# Side chains at the interface of a nanobody and a LuxR family protein

The starting design is a nanobody (VHH) that sits against a largely helical face of its target, a regulatory LuxR family protein from Actinomycetes. All structures and changes in binding described here come from computational prediction, with none measured at the bench.

Target sequence: MAYALEESLAPTPPPPANEATAPLTRRERQVADLVARGMTNNEIAAELTISRRTAEGHVEHILTKLGFTSRAQIAAWAARHHEPEARNGSLSAP

Starting design: QVKLEESGGGSVQAGGSLRLSCAASGHIDNPLFMGWFRQVPGKEREGVARIHIRNGTIWYADSVRDRFTISQDNAKNTVYLQMNSLKLEDTAIYYCTLDQPDEDDEDDFYRVWGQGTQVTVSS

Numbering runs sequentially along each chain, without an antibody scheme. The binder's F33 in CDR1 lies against target H61, T64 and K65. From CDR2, H52 rests on target K65 and W59 on target T64, while R50 reaches target E60 and T64. CDR3 lays F109 along the same helix and pairs D99 with target H61 and R111 with target E60. Its acidic D105, D107 and D108 face target R26 and R27.

Each mutant is made from, and compared with, the working design, meaning the best one so far.

## Charged contacts in CDR3

The first mutant, T57R/D99E/R111E, is predicted to diminish binding sharply. Binder T57 only brushes target T64 and K65, but D99 hydrogen-bonds to target H61 and R111 forms a salt bridge with target E60. The mutant has no reliable modelled placement, so its contacts are unknown. Reversing the charge at 111 would set acid against acid, a plausible cost, though the swaps cannot be separated.

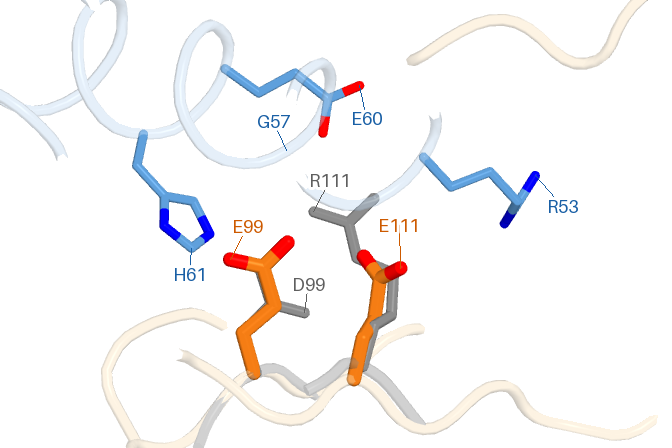
R111E and D99E overlaid on the earlier pose, with old side chains gray, new ones orange, and target R53, G57, E60 and H61 blue. Dashes in these pictures mark polar contacts in a single prediction; the text follows the consensus of the predictions, so the two can differ.

With D99E/D107E/R111K, predicted affinity decreases steeply. Every charge is preserved, yet the binder finds no dependable position. Glutamate is a carbon longer than aspartate, and lysine lacks arginine's flat array of hydrogen-bond donors, so the geometry of at least one pairing with target H61, R26 or E60 may suffer.

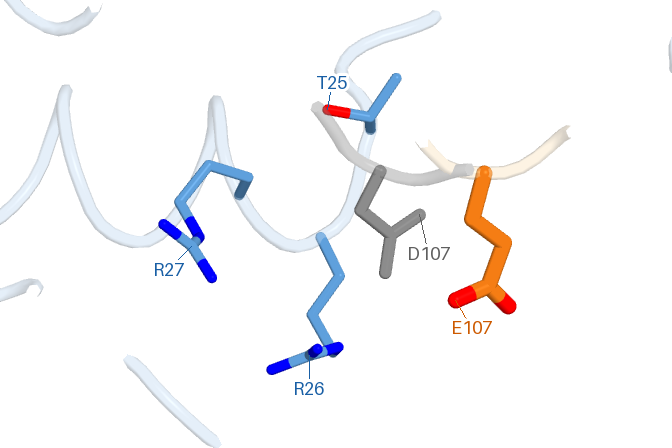
D107E overlaid on the earlier pose beside target T25, R26 and R27.

## The surface around target H58, H61 and K65

H52Y/N55S/D107R/F109H is predicted to destabilize the complex severely. Beforehand, binder H52 leans on target K65, N55 has no lasting partner, D107 pairs with target R26, and F109 covers target T54, G57, H58 and H61. No trustworthy arrangement emerges afterward. Arginine facing arginine could repel, and histidine is a smaller, more polar cover than phenylalanine, but neither idea is tested alone.

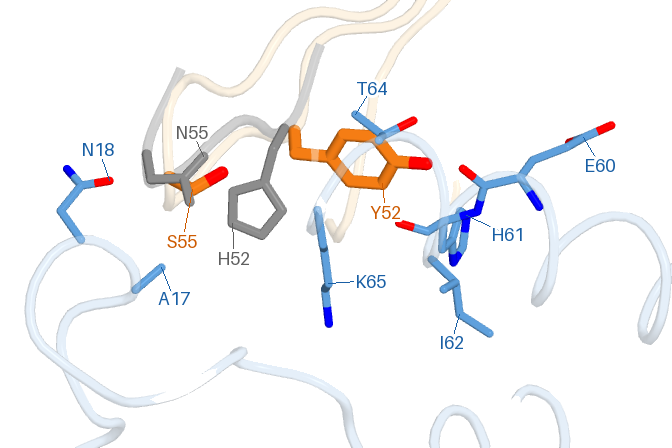
H52Y and N55S superimposed on the earlier pose, with target residues including H61, T64 and K65.

The single swap F33R brings a large decrease in predicted affinity. The CDR1 phenyl ring normally nestles against target H61, T64 and K65, whereas the arginine mutant cannot be placed with confidence. A flexible cation is probably a poor substitute for a flat nonpolar surface, especially beside a lysine.

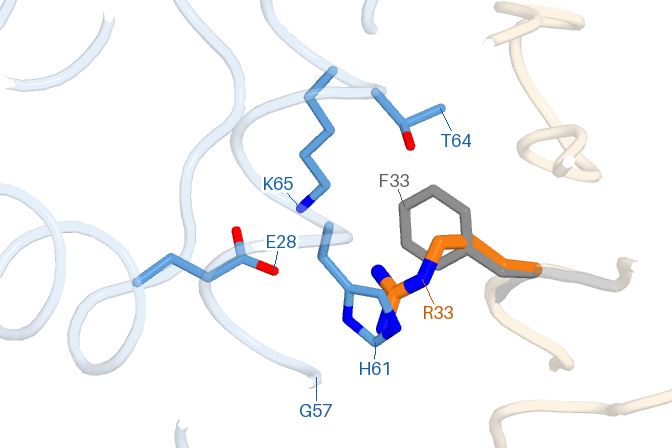
F33R on the earlier pose, among target E28, G57, H61, T64 and K65.

D108S is predicted to diminish binding greatly. The binder's aspartate makes a salt bridge to target R27 and a hydrogen bond to target H58, and with serine the binding mode becomes uncertain. Serine is shorter and uncharged, which suggests that CDR3, as arranged in the starting design, depends on those links.

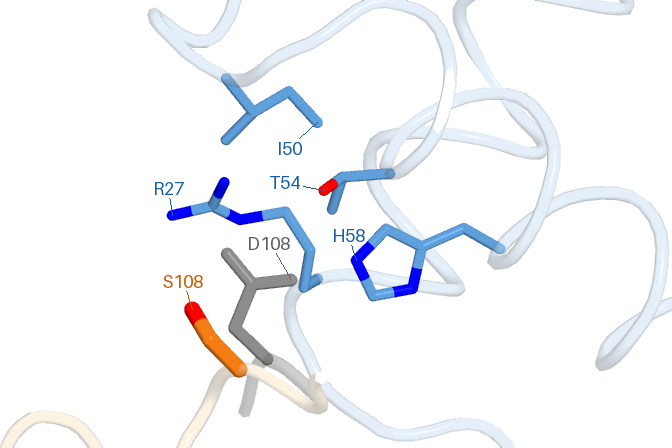
D108S overlaid on the earlier pose near target R27, I50, T54 and H58.

For D99G, predicted affinity falls a long way. Binder D99 both touches and hydrogen-bonds to target H61, and glycine has no side chain to do either. It may also loosen CDR3, although the modelled complex is too uncertain to show which effect matters.

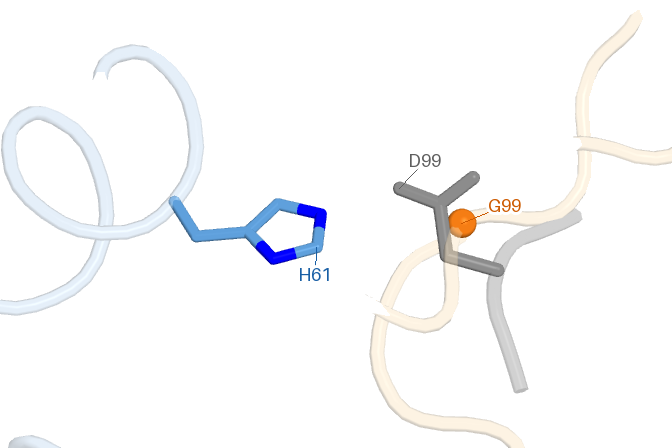
D99G on the earlier pose next to target H61.

## CDR2 and the loop facing target R26 and R27

R50L/I58T/D105G/F109Y is predicted to destabilize the complex strongly. Leucine cannot reproduce binder R50's salt bridge to target E60 or its hydrogen bond to target T64, and glycine gives up D105's pairing with target R27. Tyrosine adds a hydroxyl to the closely packed ring at 109, while binder I58 only grazes target T64 to begin with. Without a credible new pose, the cause remains unassigned.

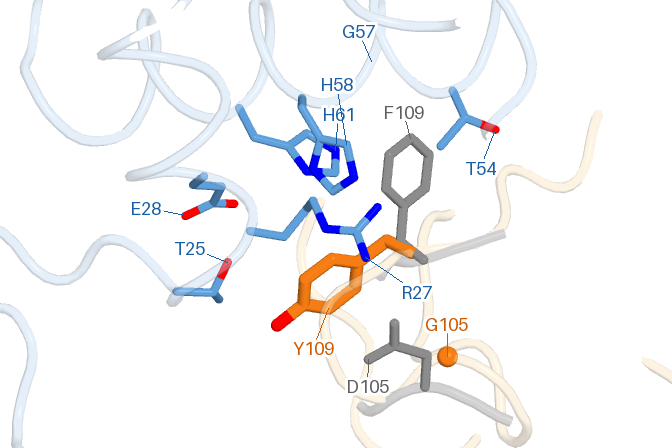
F109Y and D105G superimposed on the earlier pose, with target residues including R27, T54, G57, H58 and H61.

H52Y/N55Y/D107E is predicted to boost binding, and becomes the working design. Binder Y52 rests on target K65 as histidine did, and Y55, like the asparagine, has no steady contact. E107 trades the salt bridge with target R26 for packing against R26 and R27 and a hydrogen bond to the R27 backbone. Binder R50 also gains a hydrogen bond to the backbone of target E60.

Glutamate's longer reach may help, but the credit belongs to the set. Both H52Y and D107E appeared in earlier losing mutants, so a poor combination need not condemn each member.

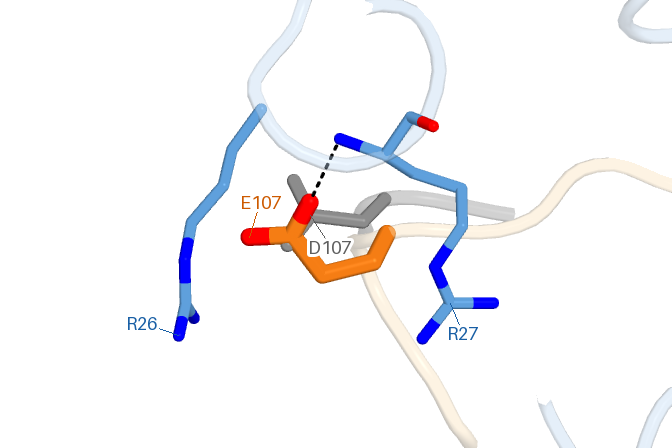
D107E beside target R26 and R27, with the old binder overlaid on the new pose.

With F33H/D105E/E107T, predicted affinity decreases drastically. Binder D105 now scarcely reaches target R27, so suspicion falls more on the other swaps. Histidine makes the ring against target H61, T64 and K65 more polar, and threonine is probably too short to reproduce E107's contacts. These remain inferences, since the mutant has no well-defined placement.

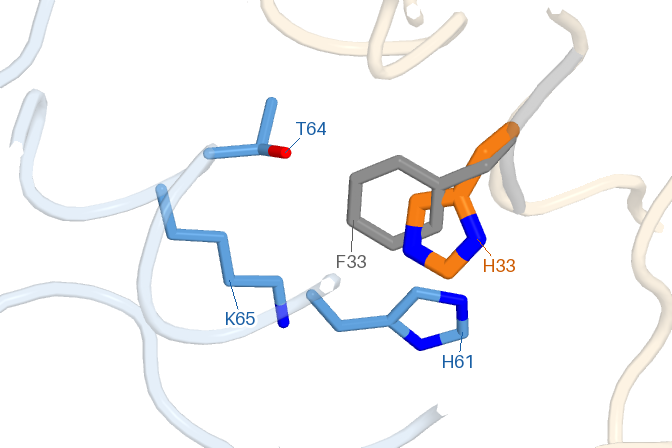
F33H on the earlier pose against target H61, T64 and K65.

On its own, I58T increases predicted affinity and is carried forward. This CDR2 position merely grazes target T64 with either side chain, so the contacts do not explain the gain.

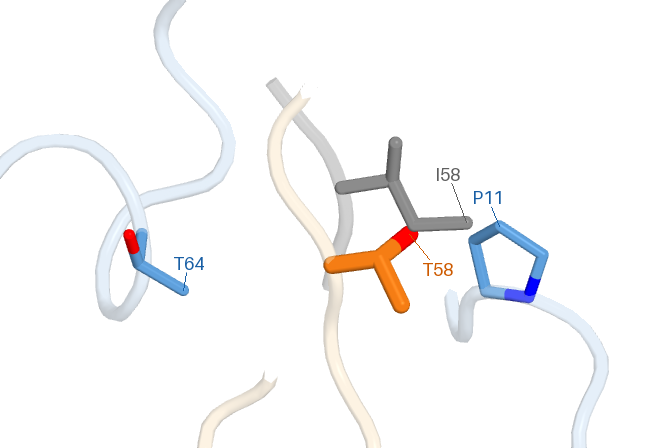
I58T shown with target P11 and T64.

## CDR2 and CDR3 along the target helix

Y52L/D108E/F109L/R111D is predicted to diminish binding by a wide margin. The binder loses the rings that lie on target K65 and the patch around target G57, lengthens the acid serving target R27 and H58, and turns a negative charge toward target E60. Any of these could contribute, and no convincing pose is available to distinguish them.

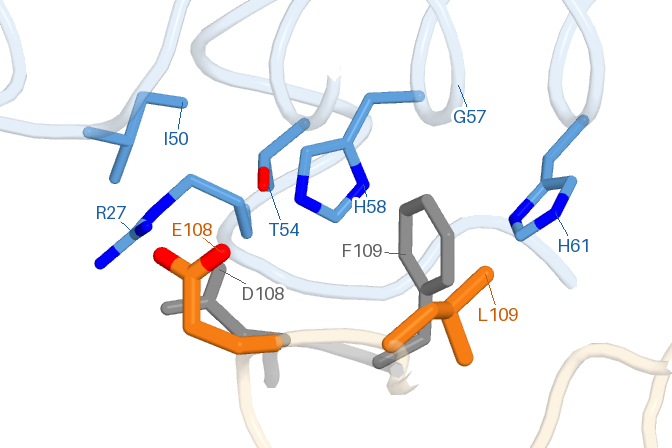
F109L and D108E overlaid on the earlier pose near target R27, I50, T54, G57, H58 and H61.

T57N/P101E/E106P/Y110V is predicted to stabilize the complex, and all four swaps enter the working design. Binder T57, by now hydrogen-bonded to the backbone of target T64, gives way to an asparagine that packs against T64 and bonds to the backbone of target K65. The three CDR3 positions have no persistent target contact before or after, yet binder D108 loses its links to target R27 and H58. The amide may suit the end of the helix, or moving a proline may reshape CDR3 favorably.

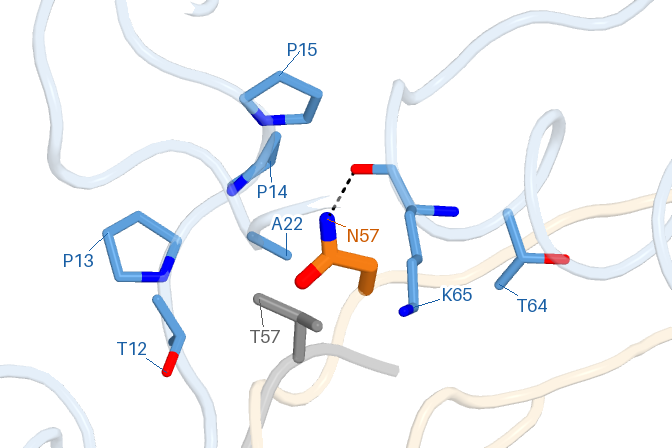
T57N with nearby target residues including A22, T64 and K65.

D108S, tried in this new background, leaves predicted affinity essentially unchanged and is not kept. Aspartate and serine alike only skim target T54 and H58. The same swap was very costly when D108 held target R27 and H58, so its price appears to depend on what the residue is currently doing.

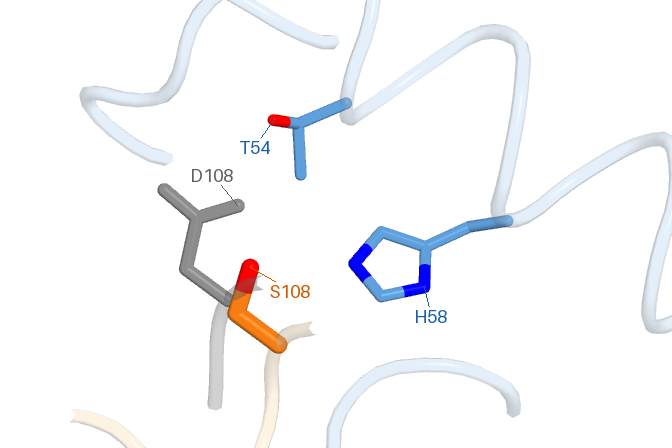
D108S beside target T54 and H58.

R50H/Y52T/I53V/G56D decreases predicted affinity. Binder H50 still touches target E60 but lacks arginine's salt bridge and its contacts with target T64. Where Y52 lay against target A22 and K65, threonine hardly reaches T64 and K65. Binder N57 loses its backbone hydrogen bond, Y55 picks up target T21, and positions 53 and 56 stay without steady partners. Shortening 50 and 52 is the likeliest explanation, though neither swap is isolated.

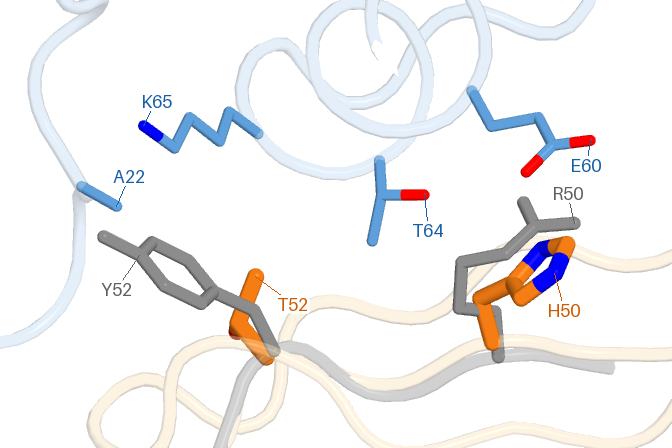
R50H and Y52T with target A22, E60, T64 and K65.

## The CDR1 and CDR2 side of the interface

Predicted affinity holds about level with R54A, so the working design stays. Neither side chain at this CDR2 position engages the target consistently. The binder shifts and its D108 regains target R27 and H58, a reminder that added contacts need not bring a net gain.

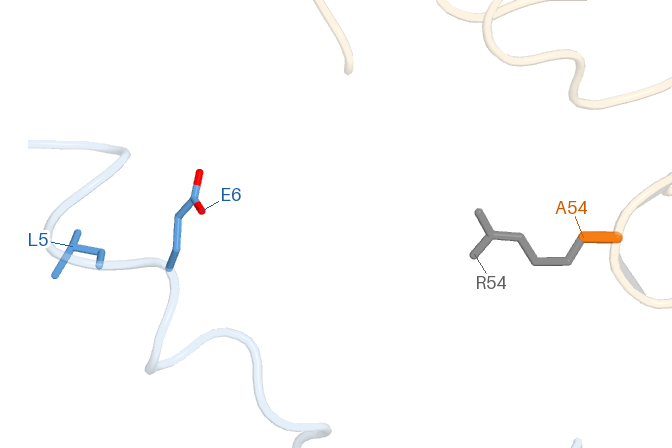
R54A shown with target L5 and E6.

I28T makes little difference to predicted binding and is set aside. This CDR1 position has no stable target contact with either residue, which probably explains why added polarity is tolerated.

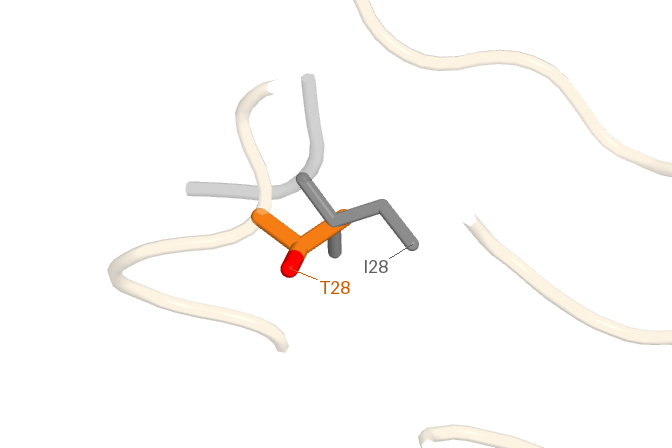
I28T, with no target residue close enough to draw.

With P31I/I53T/D108S, the complex is predicted to be about as stable as before, and nothing is carried forward. Binder positions 31 and 53 lack regular partners in both versions, and serine at 108 again brushes target T54 and H58 just as aspartate does.

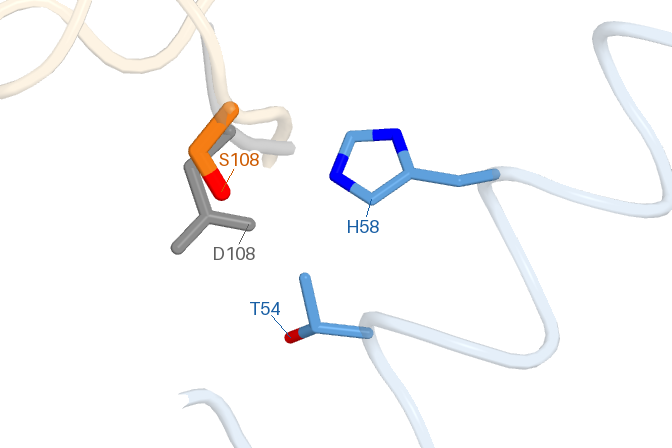
D108S near target T54 and H58.

Y52F leaves predicted affinity much the same, and tyrosine stays. The pose shifts, and phenylalanine keeps the contact with target K65 while losing the one with target A22. The ring therefore seems sufficient here without the hydroxyl.

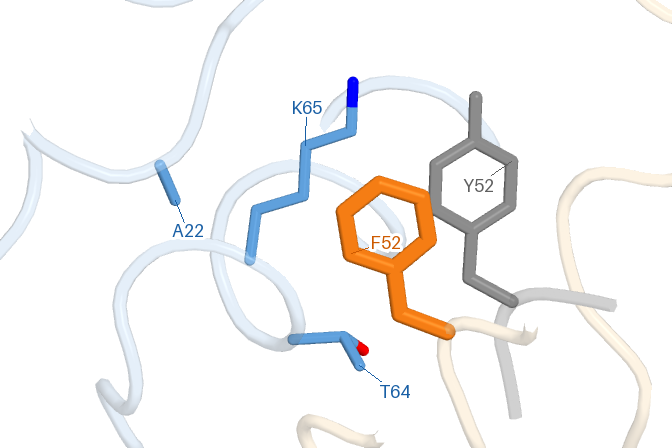
Y52F with target A22, T64 and K65.

I28T/D29Y/I53T is predicted to have no appreciable effect on binding and is not adopted. Although the binder shifts, none of these positions holds a target contact before or after. Even a large aromatic side chain apparently adds little without a surface to lie on.

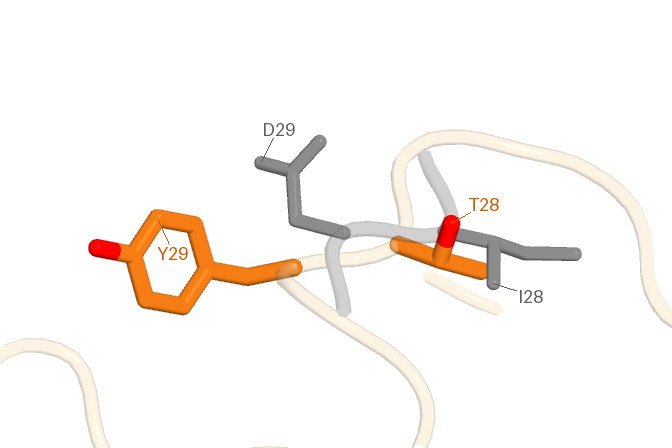
I28T and D29Y, with no target residue near enough to be shown.

## What this target wants from a binder

The best design overall carries H52Y/N55Y/T57N/I58T/P101E/E106P/D107E/Y110V. Its predicted binding is far better than that of the start, and its interface is modelled with confidence.

Final design: QVKLEESGGGSVQAGGSLRLSCAASGHIDNPLFMGWFRQVPGKEREGVARIYIRYGNTWYADSVRDRFTISQDNAKNTVYLQMNSLKLEDTAIYYCTLDQEDEDDPEDFVRVWGQGTQVTVSS

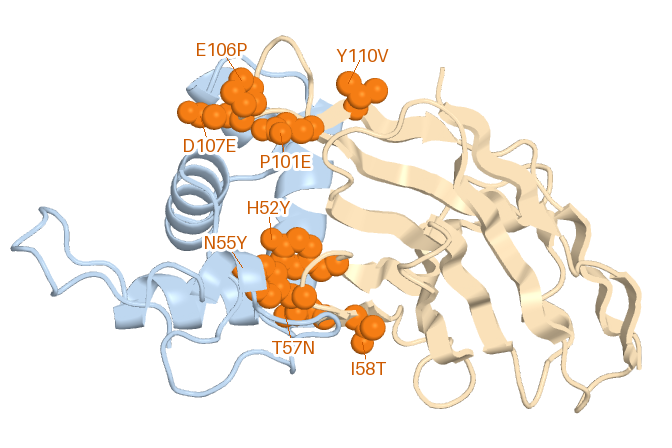
The whole final complex, with the target pale blue, the binder pale orange, and side chains that differ from the start as orange spheres.

The predictions favor aromatic cover along the target helix: binder F33 on target H61, T64 and K65, F109 on target T54, G57, H58 and H61, and tyrosine or phenylalanine at 52 on target K65. Binder W59, never varied, lies on target T64, and Y55 ends up against target A22.

Around those rings they favor well-matched polar groups: binder D99 at target H61, R50 and R111 at target E60, E107 at target R26, and N57 at the backbone of target K65. Single swaps support F33 and D99 directly, along with T58, whose benefit is unexplained. The case for the other polar residues and for F109 rests on contacts and combined swaps.

The predictions argue against arginine at 33 or glycine at 99 and, less directly, against shrinking 50, 52 or 109 or facing the target's charges with like charges. Binder D108 appears to matter only where the working design uses it to hold target R27 and H58, while the swaps tried at 28, 29, 31, 53 and 54 offer no predicted gain.